A lysine projecting from a helix, with acidic and nonpolar neighbors around it, marks this site on putative minor capsid protein 2.

Target sequence: MIRIKAKMQWNTDPKVKVTKALEKAQVVLDEQVLKDSNYFIPKDTGQLEDSSIIASRIGEGELIWDTKYARKVYYGVDINFHTDMNPNAQALWFEAAKSRFLSDWVRAAGQEVKDNI

Starting antibody Fv: VH: QITLKESGPTLVKPTQTLTLTCTFSGFVLSTWKVSVSWIRQPPGKALEWLASINSKGIDFNNPSLKSRLTVTKDTSKNQVVLTMTNMDPVDTATYYCARARFKGKVMNVLDIWGQGTLVTVSS VL: DIQMTQSPSSLSTSVGDRVTITCRASQDIYINLAWYQQKPGKAPKLLIYAADTLESGVASRFSGSGSGTDFTFTISSLQPEDVATYFCQQSNRLPYTFGQGTKLEIK

All structures and binding effects here are computed estimates, untested by experiment. Binder residues are labelled HC (heavy chain) or LC (light chain) and numbered sequentially along each chain. Each candidate is made from, and compared with, the incumbent, the best design so far.

## Candidate 1

Problem: HC N54, in CDR-H2, only grazes target V27. What does N to W at position 54 do?

Solution: Predicted affinity falls sharply, and no reliable binding arrangement emerges. There may be too little room for tryptophan.

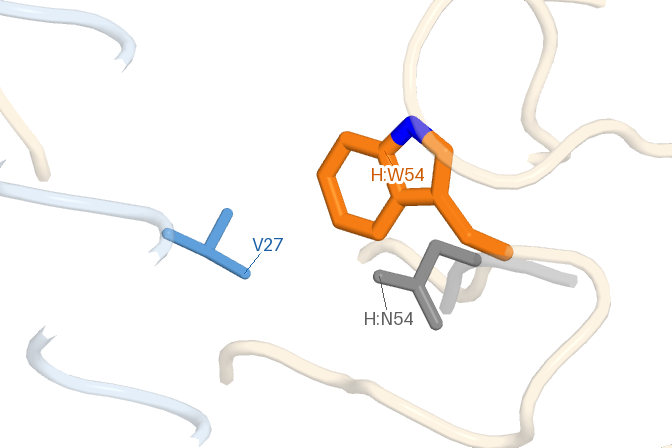
N to W at HC position 54 near target V27, with the old side chain gray, the new one orange and target residues blue. Each close-up shows one of several predicted models, with close polar atoms joined by dashes; only those that persist from model to model count as bonds in the text.

## Candidate 2

Problem: LC N92, in CDR-L3, hydrogen-bonds through its backbone to target Q32. How does N to L at position 92 fare?

Solution: Predicted binding is about unchanged, so the incumbent stays. Leucine keeps that bond and adds a backbone bond and packing with target K35, but packing lost elsewhere may offset the gains.

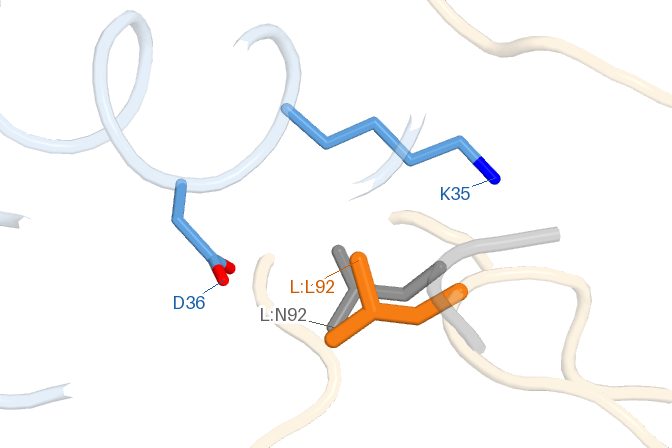
N to L at HC's partner chain, LC, position 92, near target K35 and D36.

## Candidate 3

Problem: HC F60, in CDR-H2, rests against target K24, V27 and V28. What follows from F to D at position 60?

Solution: The calculation strongly disfavors it and cannot place the binder confidently. A small, charged side chain is probably poor cover for two valines.

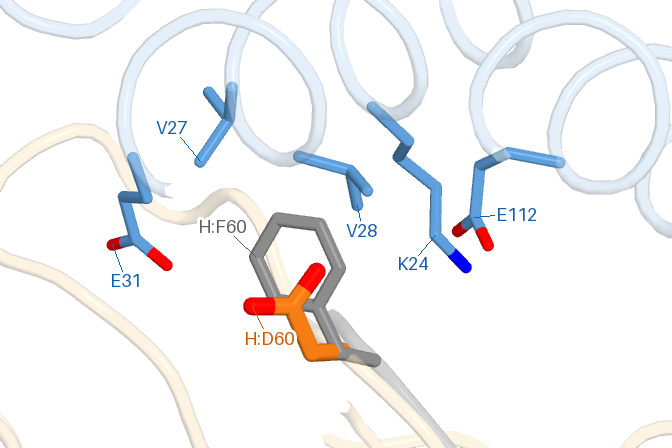
F to D at HC position 60, near target K24, V27 and V28.

## Candidate 4

Problem: HC F60 covers that same patch, while HC M107, in CDR-H3, lies against target E31, L34, K35 and I53. What about F to Y at position 60 with M to E at position 107?

Solution: The pair is computed to be highly unfavorable, with no dependable pose. Glutamate might repel target E31, or the hydroxyl might fit poorly; the effects cannot be separated.

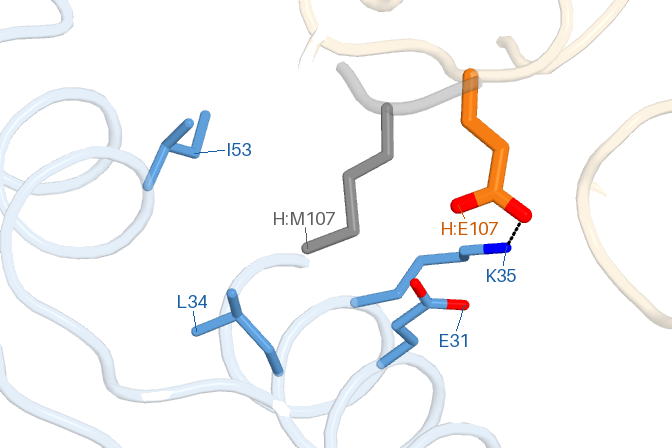
M to E at HC position 107, near target E31, L34, K35 and I53.

## Candidate 5

Problem: In CDR-H3, HC G104 skims target D50 and I53, and HC M107 also meets I53. How does G to D at position 104 fare alongside M to Y at position 107?

Solution: Predicted affinity falls, and the pose is uncertain. Either an acid near target D50 or a bulky ring replacing flexible methionine could be responsible.

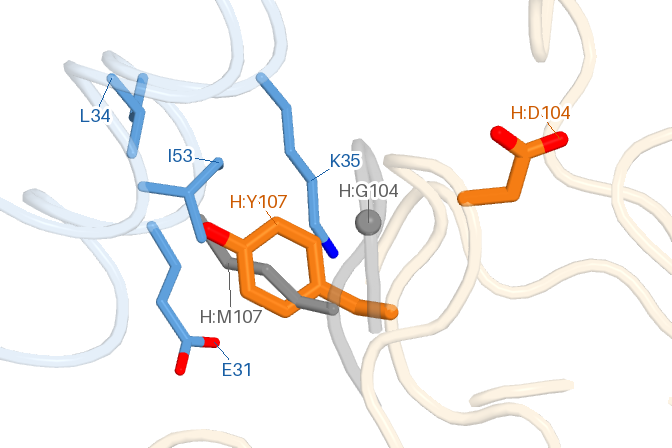
G to D at HC position 104 and M to Y at HC position 107, near target E31, L34, K35 and I53.

## Candidate 6

Problem: LC D28, in CDR-L1, touches and hydrogen-bonds to target Y39, while HC M107 lies between target L34 and I53. What if D to W at LC position 28 accompanies M to Y at HC position 107?

Solution: This pair is predicted to diminish binding, again without a trustworthy pose. The recurring tyrosine is a suspect, but it is never tested alone.

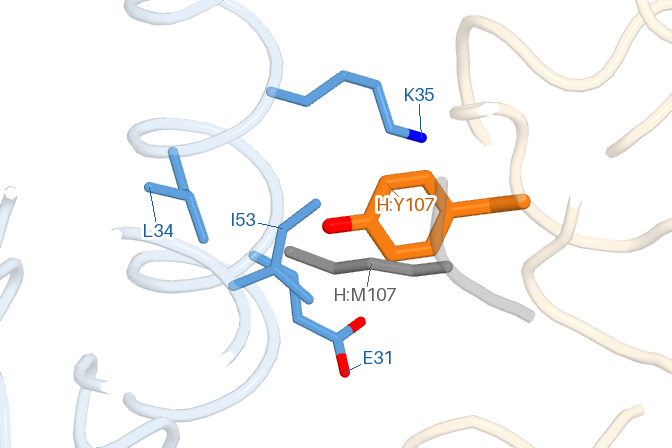
M to Y at HC position 107, near target E31, L34, K35 and I53.

## Candidate 7

Problem: HC K105, in CDR-H3, leans on target K43 and E49. What does K to R at position 105 do?

Solution: Predicted affinity rises, and this becomes the incumbent. Arginine still contacts target E49, though it sits near the like charge of K43. Its broad charged group may suit the nearby acids enough to compensate.

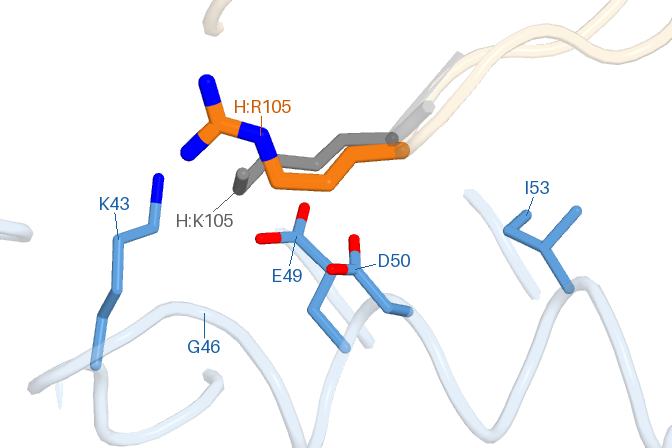
K to R at HC position 105, near target K43, E49 and D50.

## Candidate 8

Problem: HC F102, in CDR-H3, presses against target I53. How does F to Y at position 102 fare?

Solution: The modelled interface improves, and the mutation is kept. Tyrosine retains the packing and hydrogen-bonds to target E31, a likely source of the gain. New bonds also form elsewhere, including from HC K33 and R105 to the target backbone.

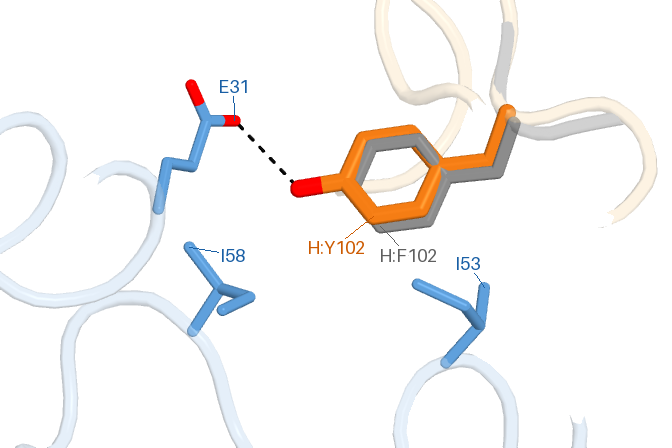
F to Y at HC position 102, near target E31, I53 and I58.

## Candidate 9

Problem: HC Y102 now engages target E31 and I53. What follows from Y to R at position 102?

Solution: It is disfavored by the calculation. Arginine touches target I53 and bonds to its backbone, but gives up the bond to E31, and neighboring contacts rearrange. A ring may support this region better.

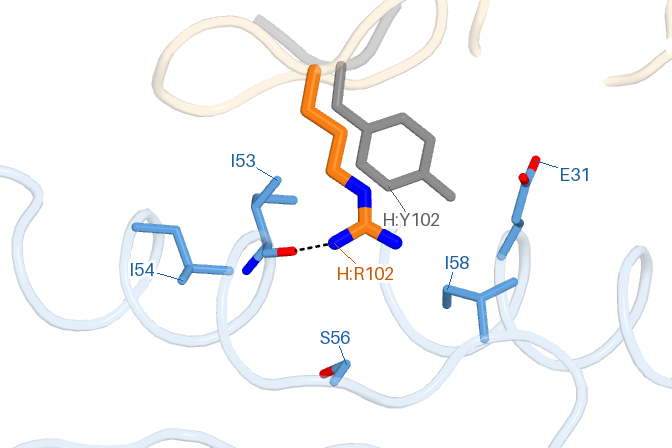
Y to R at HC position 102, near target E31, I53 and I58.

## Candidate 10

Problem: LC R93, in CDR-L3, touches and hydrogen-bonds to target Q32 and forms a salt bridge with D36; HC Y102 engages target E31 and I53. What about R to H at LC position 93 with Y to F at HC position 102?

Solution: The modelled interface deteriorates markedly. Contacts with target Q32 and I53 survive, but the D36 bridge and tyrosine's bond to E31 disappear. Both losses plausibly contribute.

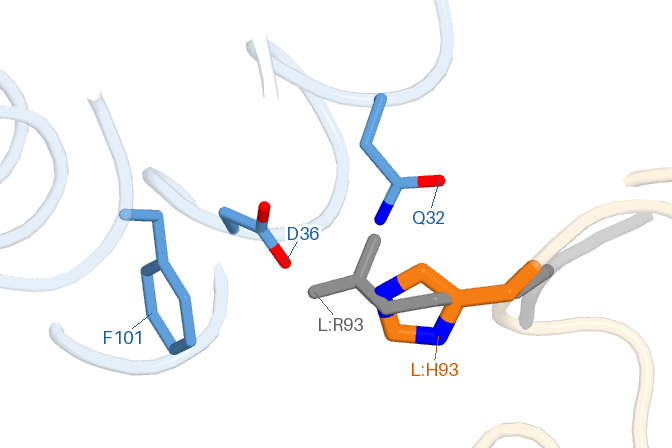
R to H at LC position 93, near target Q32, D36 and F101.

## Candidate 11

Problem: With LC R93 still engaging target Q32 and D36, what does R to N at position 93 do alone?

Solution: It is computed to be unfavorable. Asparagine keeps the hydrogen bond to target Q32 but loses the packing and salt bridge, suggesting that length and charge matter in this pose.

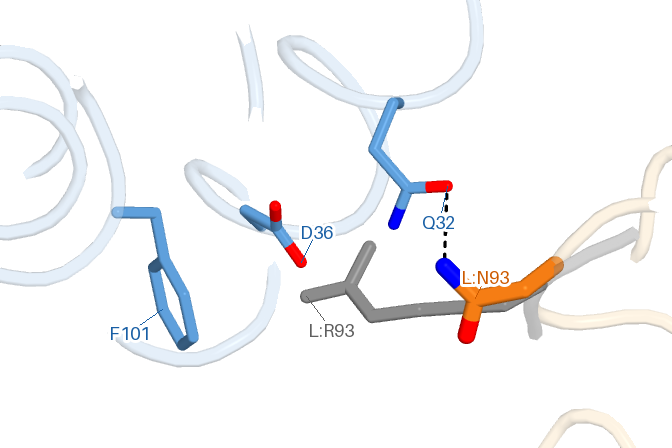
R to N at LC position 93, near target Q32, D36 and F101.

## Candidate 12

Problem: LC L94, in CDR-L3, brushes target V28. How does L to I at position 94 fare?

Solution: Predicted affinity falls. Isoleucine makes no consistent target contact, and LC N92 loses its backbone bond to target K35. Branching nearer the backbone may disturb the loop.

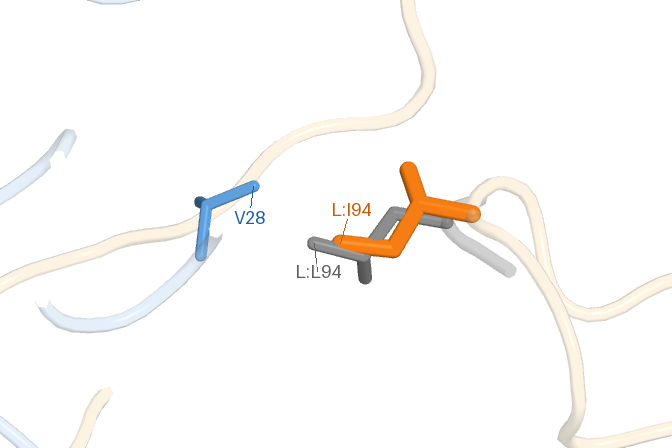
L to I at LC position 94, near target V28.

## Candidate 13

Problem: HC K33, in CDR-H1, bonds to the backbone of target I53, and HC M107 contacts target E31, L34 and K35. What follows from K to D at position 33 with M to I at position 107?

Solution: The pair is predicted to boost binding, and both mutations are carried forward. The pose shifts: HC D33 meets target I53, HC I107 meets target K35, and HC Y102 releases target E31. HC W32 gains packing against target L34 and I53, plus a bond to the I53 backbone. This reseating may explain the gain, but neither mutation can be credited alone.

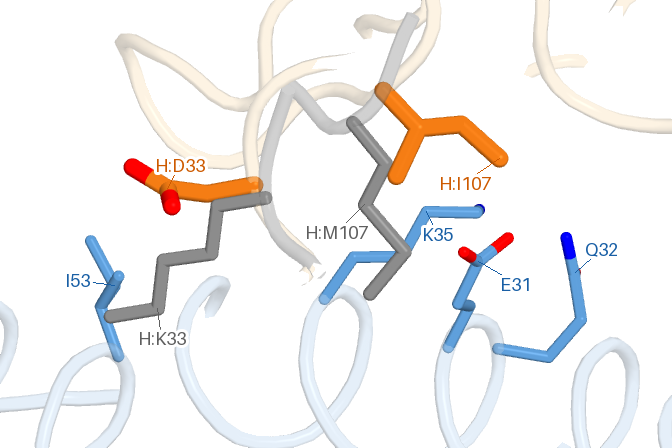
K to D at HC position 33 and M to I at HC position 107, with the old binder laid onto the new pose, near target E31, Q32, K35 and I53.

## Candidate 14

Problem: LC N32, in CDR-L1, sits against target K35. What does N to D at position 32 do?

Solution: The calculation is essentially indifferent, so the incumbent stays. Aspartate forms a salt bridge with target K35 while LC N92 loses its hydrogen bond to that lysine, perhaps an even trade.

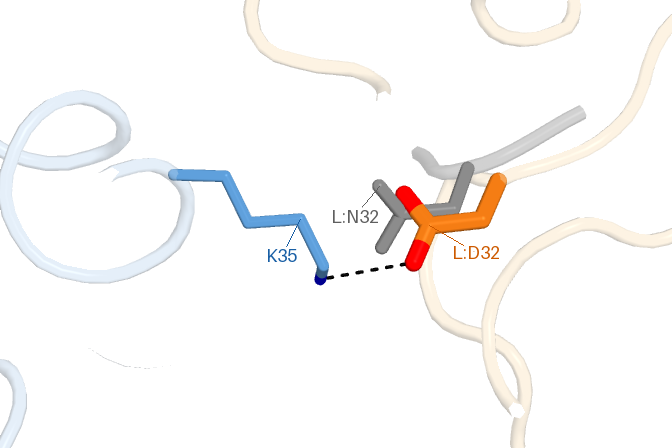
N to D at LC position 32, near target K35.

## Candidate 15

Problem: In the shifted pose, LC R93 lies against target D104 and A108, forming a salt bridge with D104. How does R to N at position 93 fare here?

Solution: Predicted affinity holds about level, and arginine is retained. Asparagine scarcely reaches target Q32 and A108; the contacts do not explain why losing this bridge costs so little.

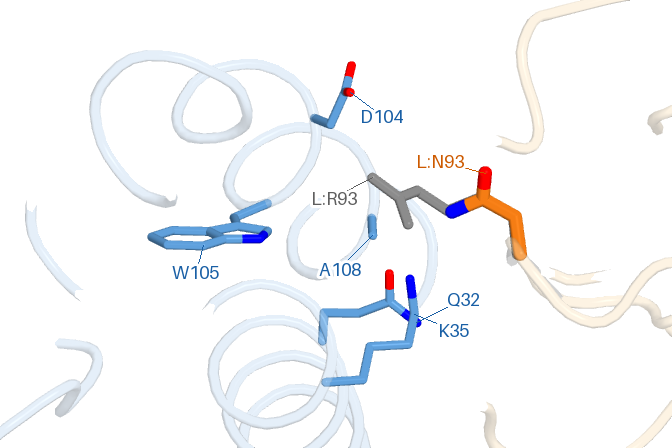
R to N at LC position 93, near target Q32, D104 and A108.

## What the predictions favor

Candidate 13 is the best overall, carrying D33, Y102, R105 and I107 in HC. The calculation strongly favors it over the start, with moderate confidence in its interface.

Final design: VH: QITLKESGPTLVKPTQTLTLTCTFSGFVLSTWDVSVSWIRQPPGKALEWLASINSKGIDFNNPSLKSRLTVTKDTSKNQVVLTMTNMDPVDTATYYCARARYKGRVINVLDIWGQGTLVTVSS VL: DIQMTQSPSSLSTSVGDRVTITCRASQDIYINLAWYQQKPGKAPKLLIYAADTLESGVASRFSGSGSGTDFTFTISSLQPEDVATYFCQQSNRLPYTFGQGTKLEIK

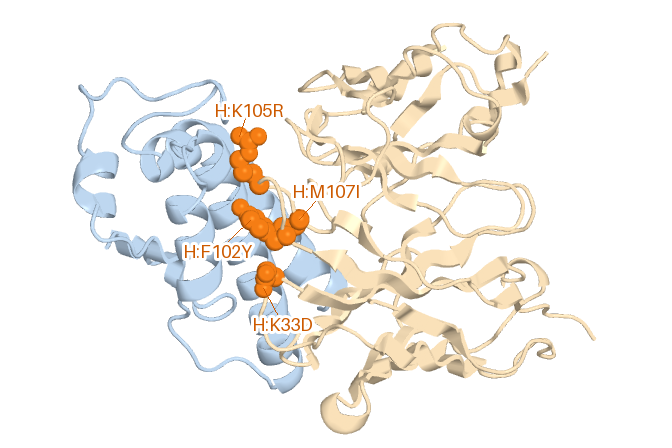
The final complex, with the target pale blue, the binder pale orange and side chains that differ from the start as orange spheres.

The predictions favor aromatic cover for the target's nonpolar patches: HC F60 on target V27 and V28, and HC W32 on target L34, I53 and I58. They prefer tyrosine at HC 102, which ends up against target I53 and hydrogen-bonded to N38 and E49, and arginine at HC 105, which reaches target N38, E49 and N86. HC I107 and LC N32 and N92 surround target K35, with the isoleucine supported only in combination with HC D33.

They discourage tryptophan at HC 54, aspartate at HC 60, arginine at HC 102 and isoleucine at LC 94. Glutamate and tyrosine at HC 107 are suspect on paired evidence only. Arginine is worth keeping at LC 93, though its predicted value depends on the pose.